The target is a DUF222 domain-containing protein from Propionibacteriales, possibly just one domain of it: MTWNTFHHRGEILQTVIETADARRDGALPMQLPGVSETFRDELDLLAALWLKWNARLSGNIERALTSEPLDLEAAVASAWRQTSEQLPGVRMVLDRYVESPSDPEMAAALQRASEKEWARLAAAAGLANDESPAAARAGRQVELKARSAITAAAAEALLANATTDVTTPTVDESDTPSLVDRIKAVLAA

The starting design is a 67-residue minibinder: MSAEALKELIIELEELLKRLQKEYERMVEDGSGSSSKEAIRKLQKSIDNFQIVYYALKRKYKEMEQQ

Here is the predicted structure of the unmutated complex.
């Protein structure tokens, strides 16, 4: 691979990331110029996006652990949450394809990627030191803790907006306190 | 809350998100001035928060169906 080809792949990937973050729909933008010429298929692009996600996550974990936190699990969960705020569109794409992979090869690859990430979360949180199924399960719980915090914060923000009469979502806000209250009740259960 | 009640809530959120996204697109097309930019940012943040909750509810519903 020549230097120009390597540089071009990075530029195309950055455009994909920016498009995913702007669209926030979980769609993999295969139709962007240069994508099909640069990446062999959807899985190749998903792997590149997951690598970007893991690189950012590793940096955030390192930063969080450098502060010598008392609660390692909470620190790692917070680092995961921070990563999702920095790469929100990328996370949405990865989640959609993990939930609905295009074929069994993709499903297996994404499952392996998930298990490796979970094992790394568990190791960073001091919950494991291997890549066993138990380590993956422990790391998955760290990720779920992060996701629960993200969801709770989103629900609280929506409730705050309803009580402050924010004009932006007011078109249907006559039902919003009831809607948001129902949402919060479901998520608390 | 029953699976039926959860499904109804998900549908309500989906319809709300469609309307908010359409309003966002309209505001971006017409956007000018600093106060317009702030309104666009607030709407985008509300959409983001509703999307987060929407997908969390869909995951919960899928889990209830698998029981």
């Amino acid at each position: 691979m020549t230097w120009n080809t390597f540089h071009h792949r990075g530029e195309i990937l950055q455009t994909v990331i920016e498009t995913a973050d702007a669209r926030r729909d979980g769609a993999l933008p295969m139709q962007l110029p240069g994508v099909s010429e640069t990446f062999r298929d959807e899985l190749d692009l998903l792997a590149a996006l997951w690598l970007k996600w893991n690189a950012r996550l590793s940096g955030n974990i390192e930063r969080a652990l450098t502060s010598e936190p008392l609660d390692l699990e909470a620190a790692v969960a917070s680092a995961w949450r921070q990563t999702s705020e920095q790469l929100p569109g990328v996370r949405m794409v990865l989640d959609r394809y993990v939930e609905s992979p295009s074929d069994p090869e993709m499903a297996a690859a994404l499952q392996r990627a998930s298990e490796k990430e979970w094992a790394r979360l568990a190791a960073a949180a001091g919950l494991a030191n291997d890549e066993s199924p138990a380590a993956a399960r422990a790391g998955r719980q760290v990720e779920l803790k992060a996701r629960s915090a993200i969801t709770a914060a989103a629900a609280e923000a929506l409730l705050a907006n309803a009580t402050t009469d924010v004009t932006t979502p007011t078109v249907d806000e006559s039902d919003t306190p009831s809607l948001v209250d129902r949402i919060k009740a479901v998520l608390a259960a | 809350m029953s699976a039926e009640a959860l499904k109804e809530l998900i549908i309500e959120l989906e319809e709300l998100l469609k309307r908010l996204q359409k309003e966002y697109e309209r505001m971006v097309e017409d956007g000018s001035g600093s106060s317009s930019k702030e309104a666009i940012r607030k709407l985008q943040k509300s959409i983001d928060n509703f999307q987060i909750v929407y997908y969390a509810l869909k995951r919960k519903y899928k889990e209830m169906e698998q029981q």

The site is mostly helical. The binder's second helix lies along a largely nonpolar patch formed by target Ile150, Thr151, Ala154, Ala155, Leu158, Ile183, Val186 and Leu187, while its first helix meets target Arg182 and Ile183. Charged target residues, including Arg24, Glu99 and Arg147, sit around the edges.

All structures and changes in binding here are predictions, not laboratory measurements. Each round makes swaps in the binder's best version so far, the current lead.

## Round 1

Problem: What do Leu9Val, Leu13Asp and Lys60Phe do to the starting design?

Solution: The set is predicted to impair binding. Both leucines rested against target Ile183. Val9 reaches only target Arg182, and Asp13 hardly makes contact. Phe60 adds target Leu144 and Leu187 as the binder shifts, but losing nonpolar cover over Ile183 may cost more. The lead stays.

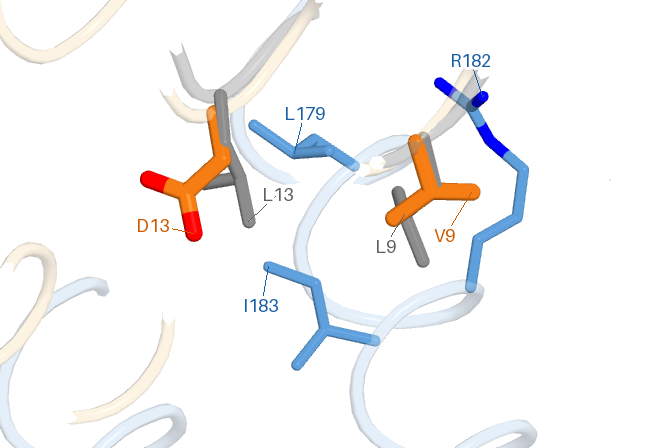
Leu9Val and Leu13Asp near target Arg182 and Ile183, with the old binder overlaid on the new pose, old side chains gray, new ones orange and target residues blue. These views use one predicted model apiece and draw its polar contacts as dashes; the description keeps to bonds found in a majority of the models.

## Round 2

Problem: How does the design take Leu6Phe, Leu43Asn and Asn49Tyr?

Solution: These swaps are predicted to be harmful and are dropped. Phe6 gains packing on target Val186, Tyr49 adds target Ala157, and position 43 has no lasting contact either way. However, binder Val53 loses target Ala154, Ala155 and Leu187. The larger rings may keep the helix from seating closely.

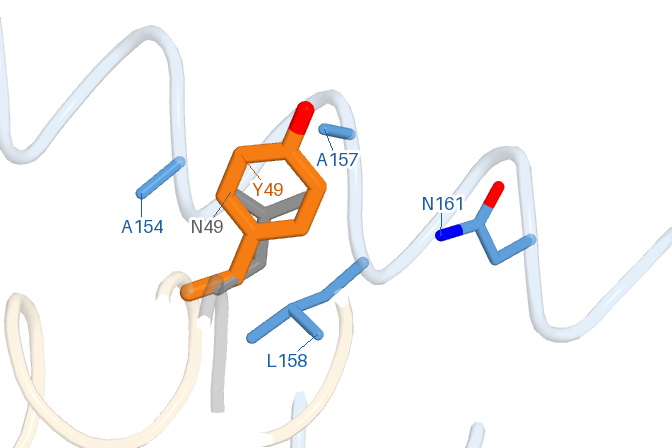
Asn49Tyr beside target Ala154, Ala157 and Leu158.

## Round 3

Problem: What about Asn49Leu with Gln51His?

Solution: The pair is predicted to be harmless but no help, so the lead stands. Leu49 adds target Ala157. His51 keeps the hydrogen bond to the backbone of target Arg24 and adds target Met92. Binder Val53 again loses target Ala154 and Ala155, so gains and losses may cancel.

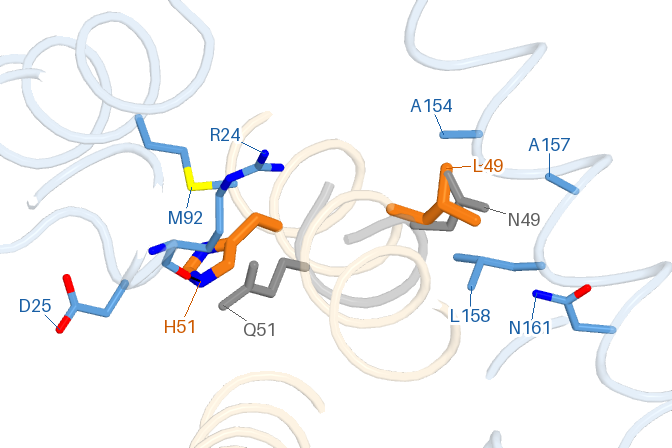
Asn49Leu and Gln51His with target Arg24, Met92, Ala157 and Leu158.

## Round 4

Problem: Where do Asn49Asp, Phe50Tyr and Ile52Ala take the design?

Solution: Predicted binding is impaired, and none is kept. Positions 49 and 50 hold their partners, but Ala52 only grazes target Ile150, Thr151 and Ala154, where isoleucine packed. That lost bulk is a likely cost, though Asp49 also puts a charge on a nonpolar surface.

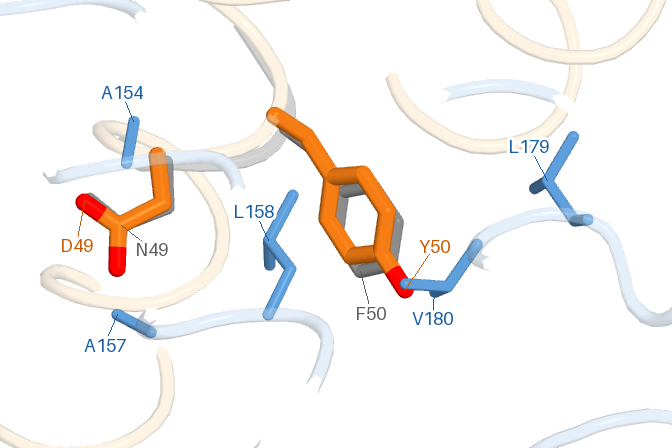
Asn49Asp and Phe50Tyr near target Ala154 and Leu158.

## Round 5

Problem: What happens when Phe50Tyr is paired with Asp48Ser?

Solution: This is predicted to improve binding, and both swaps enter the current lead. Tyr50 lies against target Leu158 as phenylalanine did, while Ser48 gives up a salt bridge to target Arg24. The contacts don't explain the gain, but that bridge appears dispensable.

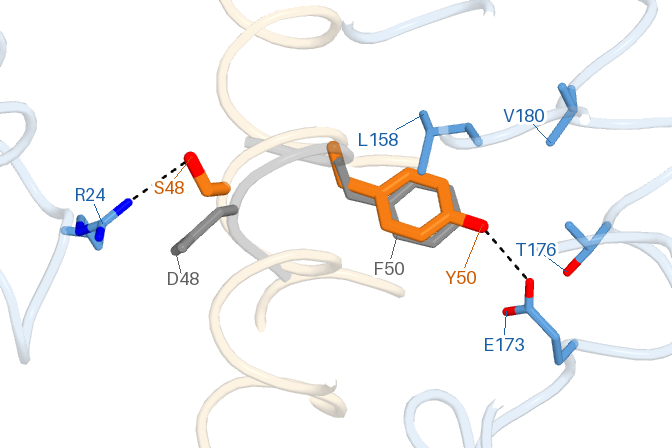
Asp48Ser and Phe50Tyr with target Arg24 and Leu158.

## Round 6

Problem: How do Leu20Val and Leu57Tyr fare?

Solution: They are predicted to be harmful and are set aside. Val20 no longer reaches target Pro169. Tyr57 keeps target Val186 and hydrogen-bonds to the backbone of target Ile183, but loses target Leu187, as does binder Val53. Leucine may simply fit this nonpolar corner better.

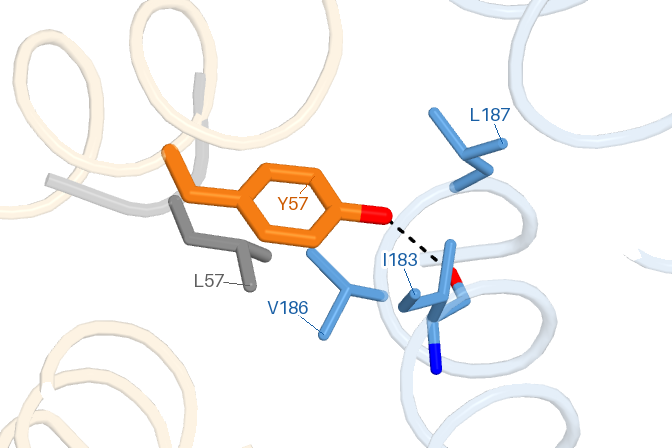
Leu57Tyr against target Ile183, Val186 and Leu187.

## Round 7

Problem: What follows from Leu9Arg, Lys42Arg and Leu57Met?

Solution: The trio is predicted to impair binding severely and is discarded. No reliable placement of the binder emerges, so there are no new contacts to read. Leu9 had lain against target Arg182 and Ile183, and an arginine there could repel Arg182. Replacing Leu57, a partner of target Val186 and Leu187, may contribute too.

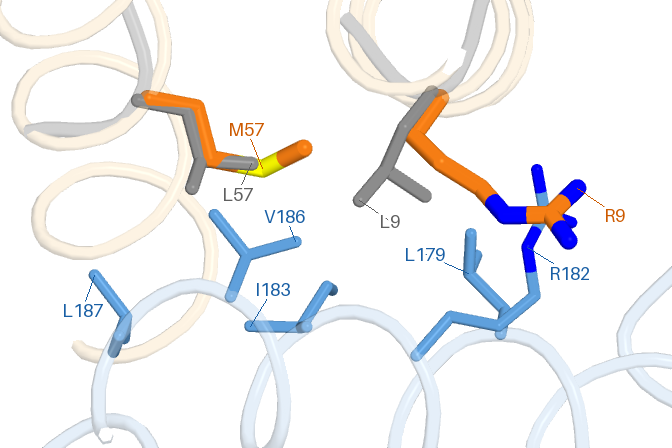
Leu9Arg and Leu57Met, overlaid on the earlier pose, near target Arg182, Ile183, Val186 and Leu187.

## Round 8

Problem: What is the effect of Leu20Lys with Lys60Asp?

Solution: Predicted binding is essentially unchanged, and the lead stays. Position 20 lets go of target Pro169, position 60 of target Val186, and binder Leu57 of target Leu187. None of these contacts seems essential, which cautions against blaming any one of them for round 6.

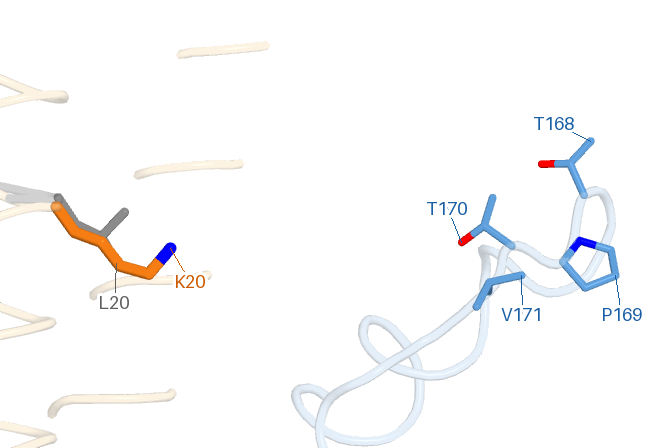
Leu20Lys near target Pro169.

## Round 9

Problem: How does the lead respond to Glu23Arg and Ile52Ala?

Solution: The pair is predicted to be harmful and goes no further. Position 23 has no stable target contact before or after, whereas Ala52 loses isoleucine's packing on target Ile150 and Ala154. Together with round 4, this suggests that position 52 needs nonpolar bulk.

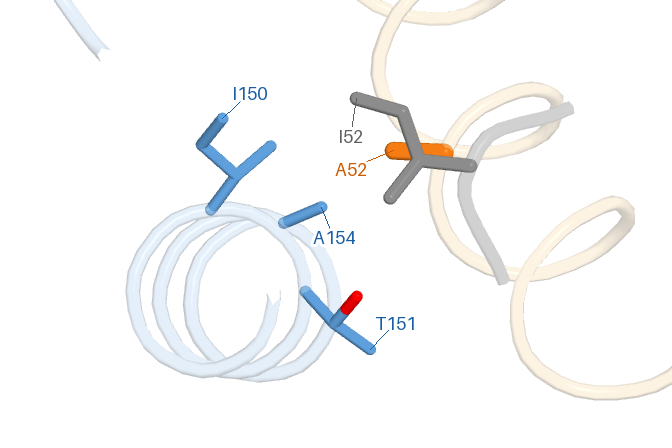
Ile52Ala facing target Ile150, Thr151 and Ala154.

## Round 10

Problem: What comes of Leu43Tyr, Tyr50Trp and Val53Arg?

Solution: Predicted binding is greatly impaired, and the swaps are dropped. The binder has no dependable pose. Val53 sat among target Ala154, Ala155, Ile183 and Leu187, an awkward home for a long, charged arginine. That is the likeliest cause, although Trp50 could also crowd target Leu158.

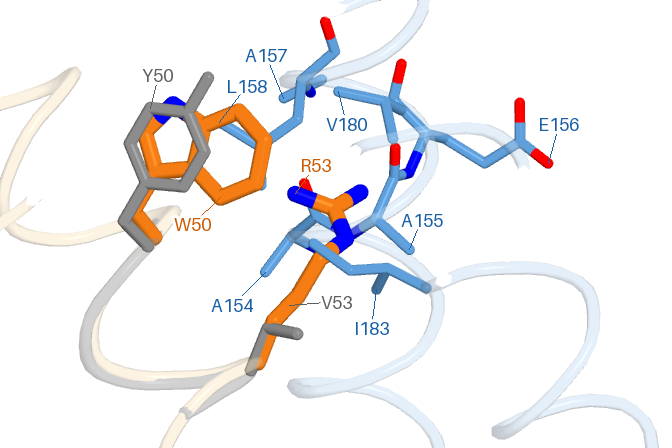
Val53Arg and Tyr50Trp, overlaid on the earlier pose, near target Ala154, Ala155, Leu158 and Ile183.

## Round 11

Problem: What do Leu16His and Tyr50Gln do together?

Solution: They are predicted to be very harmful, so the lead holds. His16 finds target Pro169 and Gln50 still touches target Leu158, but the surrounding packing loosens. Binder Leu13 loses target Ile183, Asn49 loses target Leu158, and Val53 loses target Leu187. The ring at 50 may support that packing, though His16 could share the blame.

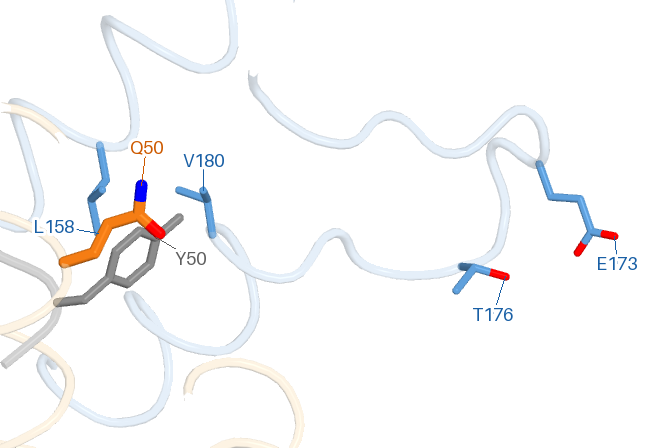
Tyr50Gln beside target Leu158 and Val180.

## Round 12

Problem: How do Glu12Asp, Gln51Ser and Lys60Met play out?

Solution: The set is predicted to be helpful and becomes the current lead. Asp12 preserves the salt bridge to target Arg182, and Met60 offers target Val186 an uncharged partner. Gln51 had only skimmed target Arg24, while Ser51 sits against target Met92. The binder shifts, bringing its Gln44 into a hydrogen bond with the backbone of target Ala22 and its Ile47 onto target Arg24. This reseating may matter more than any single swap.

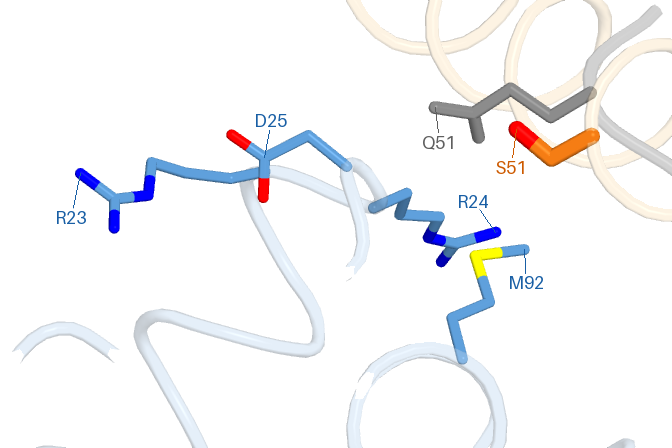
Gln51Ser near target Arg24 and Met92.

## Round 13

Problem: What changes with Tyr24Val and Arg59Lys?

Solution: The predicted effect is neutral, and neither is kept. Val24 loses most of tyrosine's contact with target Arg23. Position 59 moves away from target Arg147 but ends up near target Arg140, so one repulsion between positive charges may just replace another.

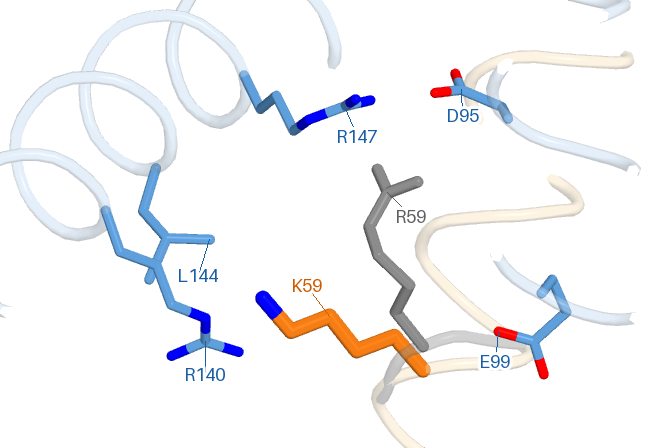
Arg59Lys near target Arg140 and Arg147.

## Round 14

Problem: What is the result of Leu16Gln, Glu23Arg and Tyr55Trp?

Solution: Binding is predicted to improve, and all three join the current lead. Gln16 keeps leucine's contact with target Leu179, and Arg23 stays off the interface. Tyr55 touched target Arg96, and Trp55 extends to target Glu99 as well. Its broader ring plausibly helps by covering more of these long side chains. Glu23Arg's presence here also points toward Ile52Ala as the trouble in round 9.

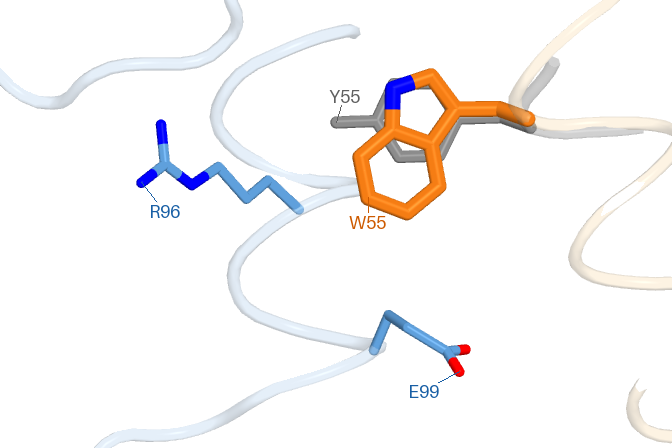
Tyr55Trp against target Arg96 and Glu99.

## Round 15

Problem: What do Tyr54Arg and Ala56Thr do to the lead?

Solution: The pair is predicted to be helpful and is carried forward. Tyr54 had no consistent partner, but Arg54 forms a salt bridge with target Glu99 and lies against target Arg96 despite their like charges. Thr56 keeps alanine's packing on target Thr151 and adds a hydrogen bond to it. Either new polar link could account for the gain.

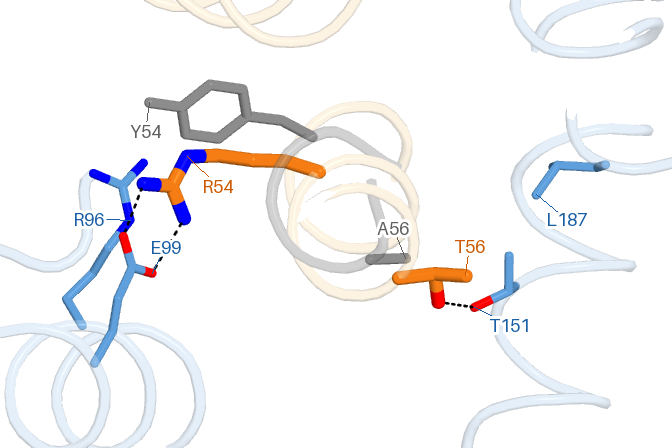
Tyr54Arg and Ala56Thr with target Arg96, Glu99 and Thr151.

## What the target wants

The best design combines the swaps from rounds 5, 12, 14 and 15. It has a confidently modelled interface and is predicted to bind far better than the start: MSAEALKELIIDLEEQLKRLQKRYERMVEDGSGSSSKEAIRKLQKSISNYSIVRWTLKRMYKEMEQQ

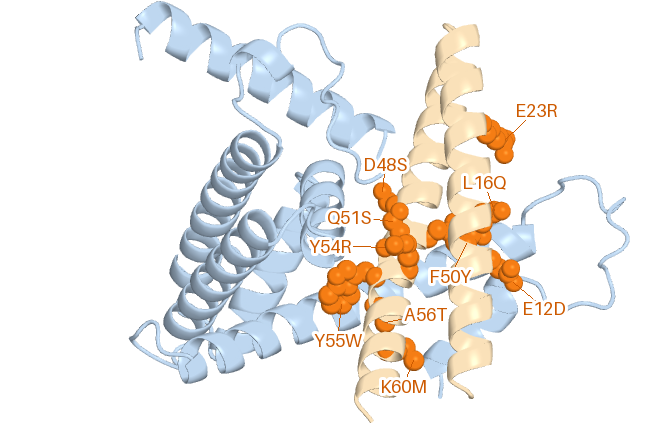
The final complex, with the target pale blue, the binder pale orange and side chains that differ from the start as orange spheres.

Because swaps came in groups, lessons about single positions are inferences. The predictions favor keeping a nonpolar core on the binder: Ile52 against target Ile150, Thr151 and Ala154, a compact Val53 and the leucines at 9 and 13 against target Ile183, and a tyrosine-sized ring at 50 on target Leu158. Leucine also looks the safest choice at 57.

Around that core, they favor an acid at binder position 12 for target Arg182, serines at 48 and 51 by target Arg24 and Met92, and arginine at 54 for target Glu99. A broad aromatic suits 55, which ends up against target Asp95, Leu144 and Arg147. Threonine at 56 pairs with target Thr151, and methionine at 60 with target Val186.

The predictions argue against shrinking binder Ile52, putting charges at 9, 13 or 53, or trading the ring at 50 for a flexible polar chain. They also warn against judging a bulky swap by its new contacts alone, since it may loosen the packing next door.